Antibody Fv variants against Dictyostelium discoideum protein costars

Target, protein costars: MDVDHEVKELVKFIKKLGTKGADGKYSVKYGVLFNDDDVANFFEALVGTLKAAKKRGIITFQGEILLQRVHDNVDVILLKDE

Starting Fv: VH: EVQLVQSGAEVKKPGSSVKVSCKASGGTFSNYAISWVRQAPGQGLEWMGGIVPVYGLTNYAQKFQGRVTITADESTSTAYMELSSLRSEDTAVYYCARLDLEYYELDIWGQGTLVTVSS VL: NFMLTQPHSVSESPGKTVTISCTRSSGSFKNRYVYWYQQRPGSAPTTVIYRMNQRPSGVPDRFSGSIDSSSNSASLTISGLKTEDEADYYCQSADTRREIVVFGGGTKLTVL

The site comprised helical target residues, including Asn35, Asp37, Ala40, Asn41 and Lys51, and loops around Glu44 and from Ile65 to His71. All structures and outcomes here were computed, and none was measured. Numbering is sequential along each chain.

In the starting model, heavy-chain side chains lay against target Ala45, Ile65, Leu67, Val70 and His71. Heavy-chain Glu102 formed a salt bridge with target Lys51, while light-chain Arg32, Arg97 and Glu99 paired with target Glu44, Asp37 and Arg69, respectively. Each variant was built on and compared with the best design so far, called the reference.

Variant 1 combined heavy-chain Ser30→Arg and Asp100→Pro with light-chain Met52→Glu and Ala94→Ser. Predicted binding was essentially unchanged. Heavy-chain Arg30 gained a salt bridge to target Glu64 and heavy-chain Leu101 reached target Leu67, but heavy-chain Asn31 left target Ile65. The swaps were not kept.

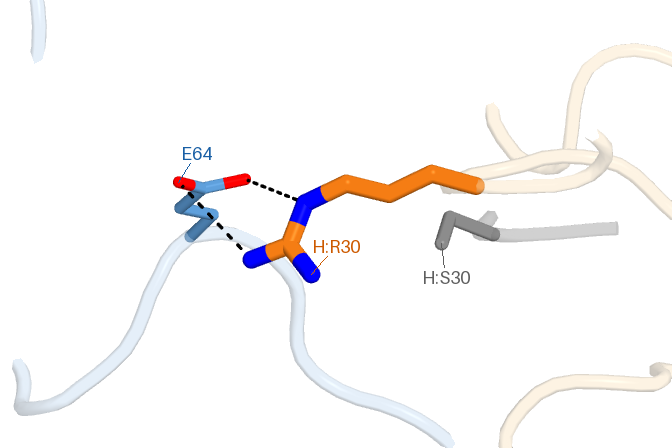
Heavy-chain Ser30→Arg beside target Glu64, with the old side chain gray, the new one orange and the target blue. Dashes in these pictures mark polar contacts in a single prediction; the text counts only contacts that most of the models share.

Variant 2 carried heavy-chain Asn31→Asp and Leu57→Val with light-chain Arg32→Lys and Glu99→Gly, and predicted binding was reduced. The complex could not be modelled reliably. Light-chain Arg32 had hydrogen-bonded to the target backbone at Ala40, Asn41 and Phe43, a network that lysine's single amine would probably struggle to reproduce. Glycine also removed the charge facing target Arg69, so no one swap could be blamed.

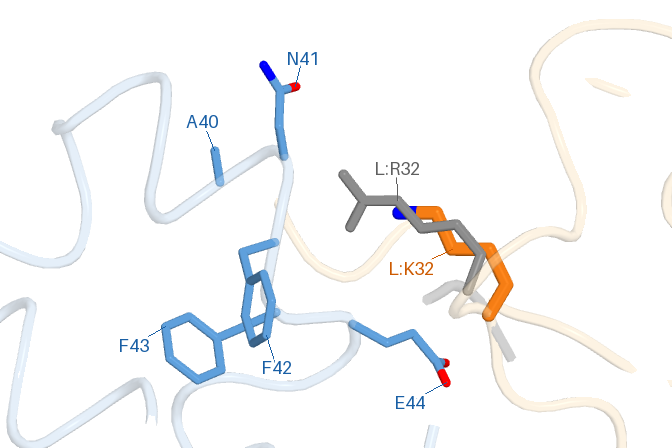
Light-chain Arg32→Lys with target Ala40 through Glu44.

Variant 3, heavy-chain Asn31→Asp alone, left predicted binding about the same and was set aside. The asparagine had rested against target Ile65, but the new model was too uncertain to show what the aspartate did.

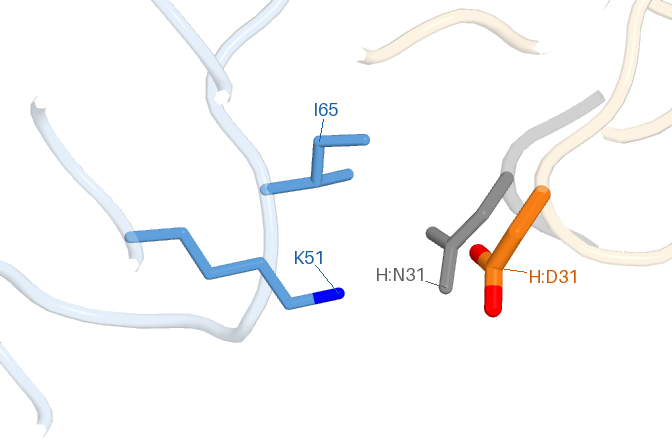
Heavy-chain Asn31→Asp with target Lys51 and Ile65.

Variant 4 was light-chain Arg97→Asn, which reduced predicted binding. Besides pairing with target Asp37, the arginine had lain against Asn35 and Ala40 and hydrogen-bonded to the Asn35 backbone. A short, neutral amide presumably lacked both the reach and the charge, although no dependable structure emerged to confirm this.

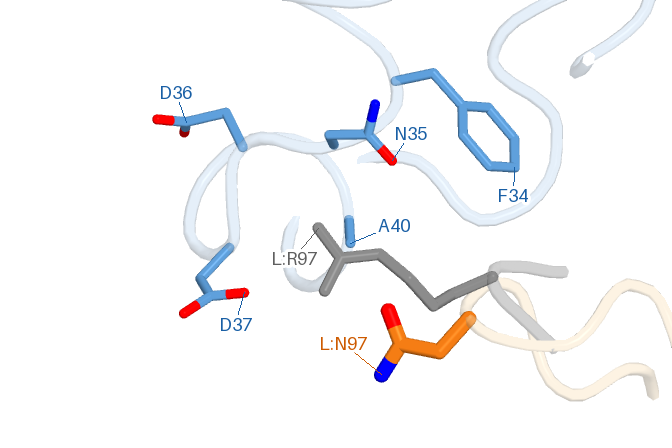
Light-chain Arg97→Asn with target Asn35, Asp37 and Ala40.

Variant 5 joined heavy-chain Asn31→Asp to light-chain Met52→Asn, Ala94→Ser and Arg98→Lys. Predicted binding held level, and the reference stayed. The new side chains at most grazed the target. Gains elsewhere included a backbone hydrogen bond between heavy-chain Glu102 and target Gly48. These may have been offset as heavy-chain Leu57 left target Val70 and light-chain Arg97 lost its hydrogen bond to target Asn35.

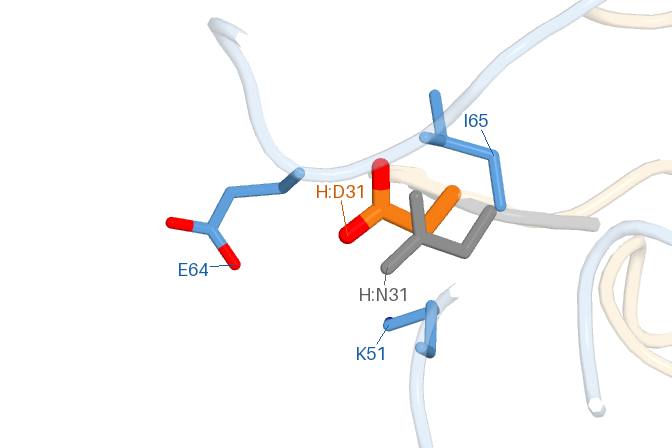
Heavy-chain Asn31→Asp with target Lys51, Glu64 and Ile65.

Variant 6 was heavy-chain Asp100→Pro. Predicted binding improved, making it the reference. Neither residue held a contact with the target, but their neighbours gained some: heavy-chain Leu101 met target Leu67, and heavy-chain Glu102 met target Val47 and Ile65. Heavy-chain Asn31 meanwhile left target Ile65. Proline restricts the backbone and may have settled CDR-H3 against this hydrophobic surface. In variant 1, the accompanying swaps had apparently masked its benefit.

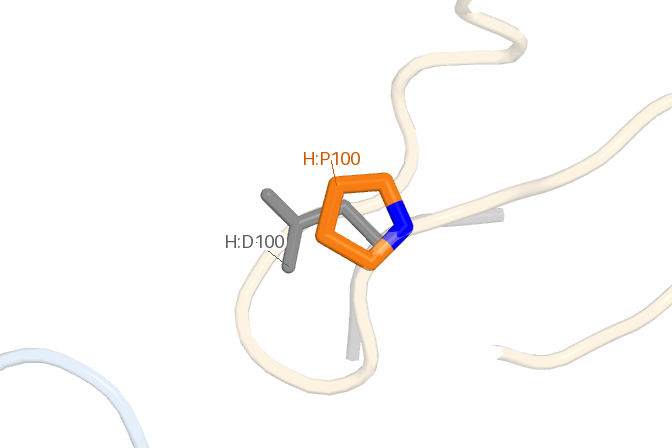
Heavy-chain Asp100→Pro, with no target residue near enough to draw.

Variant 7 paired heavy-chain Asn31→Asp and Leu99→Arg. Predicted binding was greatly improved, and both swaps entered the reference. Neither position engaged the target consistently before or after, so the contacts did not explain the gain. The aspartate had made little difference in variant 3, which pointed tentatively to the arginine.

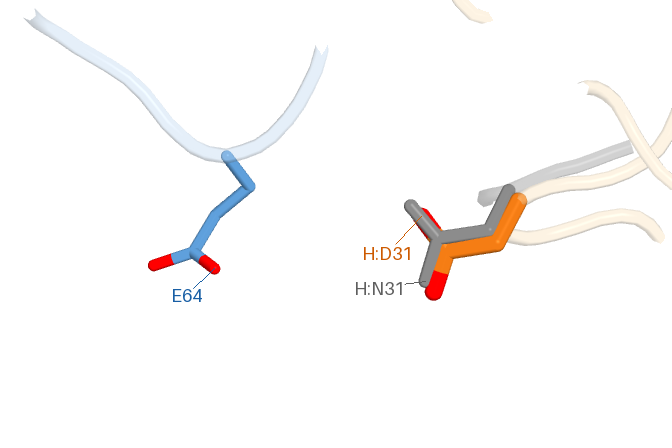
Heavy-chain Asn31→Asp with target Glu64.

Variant 8 introduced light-chain Lys30→Thr, Asn31→Val, Arg32→Tyr and Glu99→Ser. Predicted binding was sharply reduced, and the Fv could not be placed with confidence. In the reference, light-chain Asn31 touched target Met1, and light-chain Arg32 held target Glu44 and the nearby backbone. Tyrosine cannot supply that salt bridge, a plausible cause that was not tested separately.

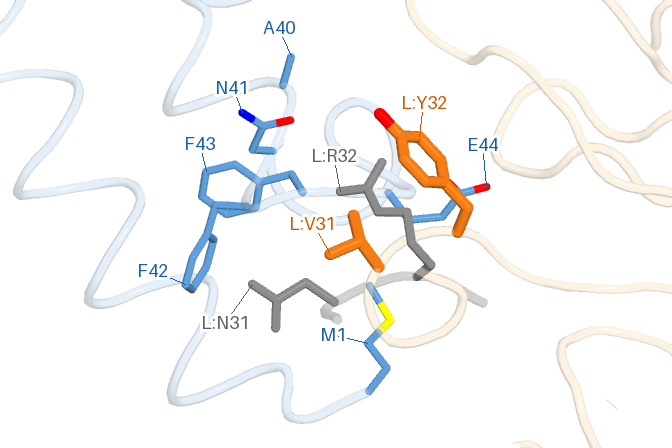
Light-chain Arg32→Tyr and Asn31→Val with target Met1 and Ala40 through Glu44.

With variant 9, heavy-chain Val54→Thr, predicted binding was about unchanged, and the swap was not kept. Neither side chain made a lasting target contact. Light-chain Arg97 gained a backbone hydrogen bond to target Gln68, while heavy-chain Thr58 lost one to target Arg69 and light-chain Thr96 left target Glu44, perhaps an even trade.

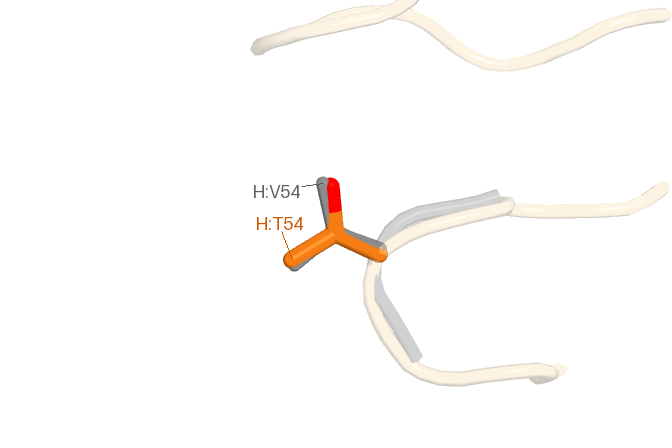
Heavy-chain Val54→Thr, with no target residue within drawing range.

Variant 10 combined heavy-chain Leu57→Asp and Asn59→Tyr with light-chain Asn31→Trp and Glu99→Ser. Predicted binding was greatly reduced. Both new heavy-chain residues made polar bonds to target Arg69, and the tryptophan spread over target Met1, His5 and Phe42. However, the heavy chain lost packing against target Val70, His71 and Ile65, along with the backbone bond from its Thr58. The added contacts apparently could not compensate, and a carboxylate may have been ill suited beside target Val70.

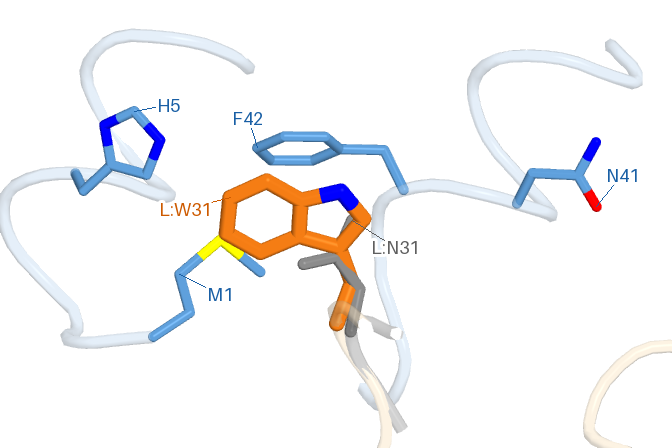
Light-chain Asn31→Trp with target Met1, His5, Asn41 and Phe42.

Variant 11, the reversion heavy-chain Arg99→Leu, reduced predicted binding. This isolated a contribution from the arginine, although neither residue held onto the target. With leucine, heavy-chain Glu102 lost its packing against target Lys51, and heavy-chain Leu57 exchanged target Arg69 for Leu67. The arginine may therefore have acted indirectly, through the shape of CDR-H3.

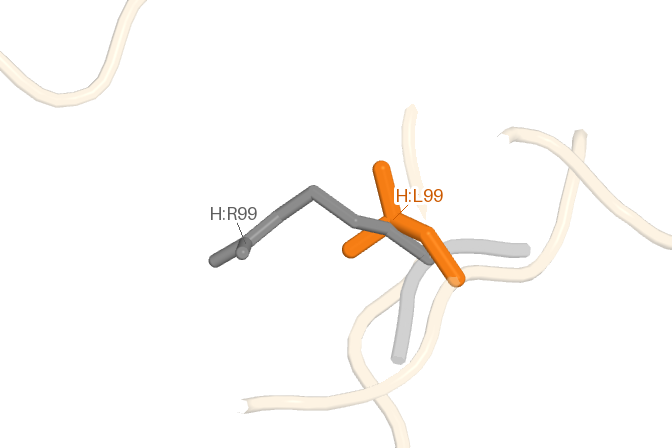
Heavy-chain Arg99→Leu, with no target residue close enough to show.

Variant 12 carried heavy-chain Leu57→Ile and Thr58→Pro with light-chain Tyr33→Asn and Thr96→Ile. A large reduction in predicted binding followed. The swapped positions kept most contacts, though heavy-chain Ile57 no longer reached target Arg69. Elsewhere, light-chain Arg32 lost its hydrogen bond to target Asn41 and its packing against Glu44, and heavy-chain Glu102 stopped packing against target Lys51. These disturbances probably outweighed new contacts with target Leu67 and Gln68.

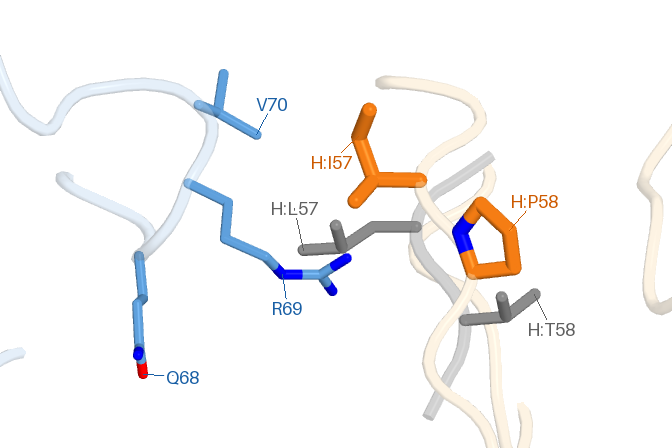
Heavy-chain Leu57→Ile and Thr58→Pro with target Gln68, Arg69 and Val70.

Variant 13 brought together heavy-chain Ser30→Arg, Val54→Thr and Leu106→Phe and light-chain Ala94→Ser. Predicted binding improved, and all four joined the reference. Only the serine contacted the target, hydrogen-bonding to Glu44. Light-chain Thr96 also bonded to that residue's backbone and light-chain Arg97 added target Phe34 and Gln68, while light-chain Arg32 lost its bond to target Phe43. A better-engaged CDR-L3 may explain the gain, but the serine had made no such bond in variants 1 and 5 and could not take sole credit.

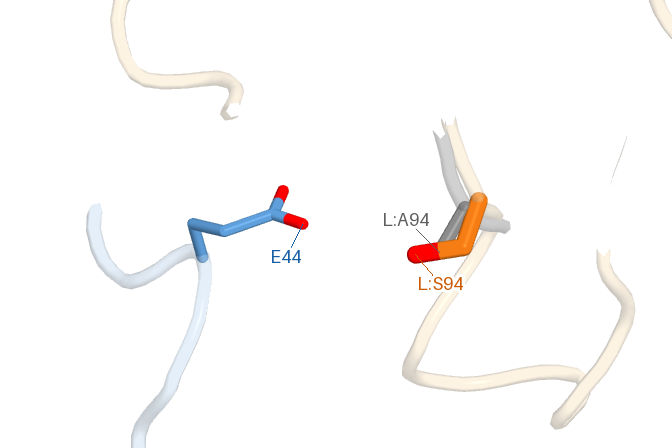
Light-chain Ala94→Ser with target Glu44.

Variant 14 was light-chain Asn31→Phe, and predicted binding was reduced. The asparagine had only brushed the target, whereas the ring settled against target Met1 and Phe42. Light-chain Arg97 and Glu99, however, both lost hydrogen bonds to target Gln68, suggesting that the added bulk shifted the light chain.

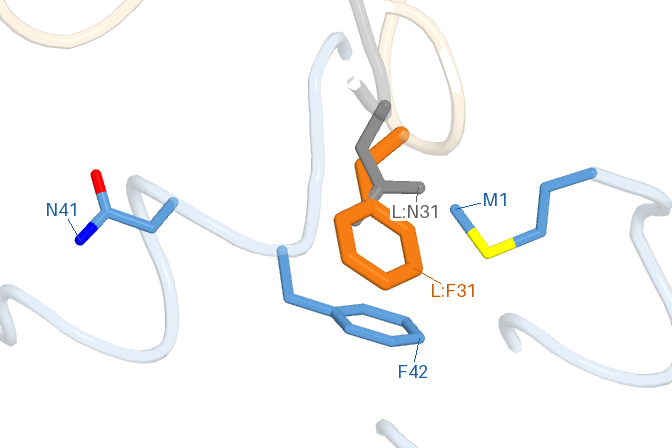
Light-chain Asn31→Phe with target Met1, Asn41 and Phe42.

The best design was variant 13: VH: EVQLVQSGAEVKKPGSSVKVSCKASGGTFRDYAISWVRQAPGQGLEWMGGIVPTYGLTNYAQKFQGRVTITADESTSTAYMELSSLRSEDTAVYYCARRPLEYYEFDIWGQGTLVTVSS VL: NFMLTQPHSVSESPGKTVTISCTRSSGSFKNRYVYWYQQRPGSAPTTVIYRMNQRPSGVPDRFSGSIDSSSNSASLTISGLKTEDEADYYCQSSDTRREIVVFGGGTKLTVL

It carried heavy-chain Ser30→Arg, Asn31→Asp, Val54→Thr, Leu99→Arg, Asp100→Pro and Leu106→Phe, plus light-chain Ala94→Ser. Predicted binding was greatly improved over the start, with moderate confidence in the modelled interface.

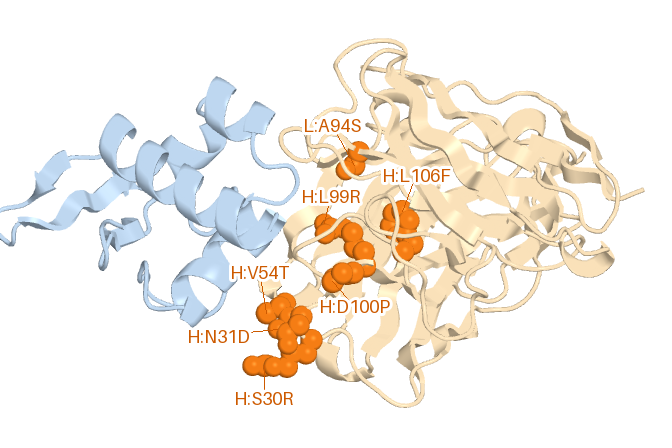
The final complex, with the target pale blue, the Fv pale orange and side chains that differ from the start as orange spheres.

In the light chain, the predictions favored a charged, hydrogen-bonding surface. Arg32 and Arg97 reached target Glu44 and Asp37, respectively, and the backbone nearby. Light-chain Tyr33 and the small hydroxyl-bearing Ser94 and Thr96 also gathered around target Glu44, while acidic light-chain Glu99 met target Gln68 and Arg69.

In the heavy chain, they favored aromatic or aliphatic Tyr55, Leu57, Leu101 and Tyr103 over the target's nonpolar Ala45, Ile65, Leu67 and Val70, with heavy-chain Glu102 opposite target Lys51. Heavy-chain Arg99 and Pro100 helped without steady contacts of their own. The predictions disfavored replacing light-chain Arg97 or heavy-chain Arg99, and placing a large aromatic at light-chain position 31. Variants that replaced light-chain Arg32 or Glu99 or heavy-chain Leu57 also fared worse, though those swaps were only tried alongside others.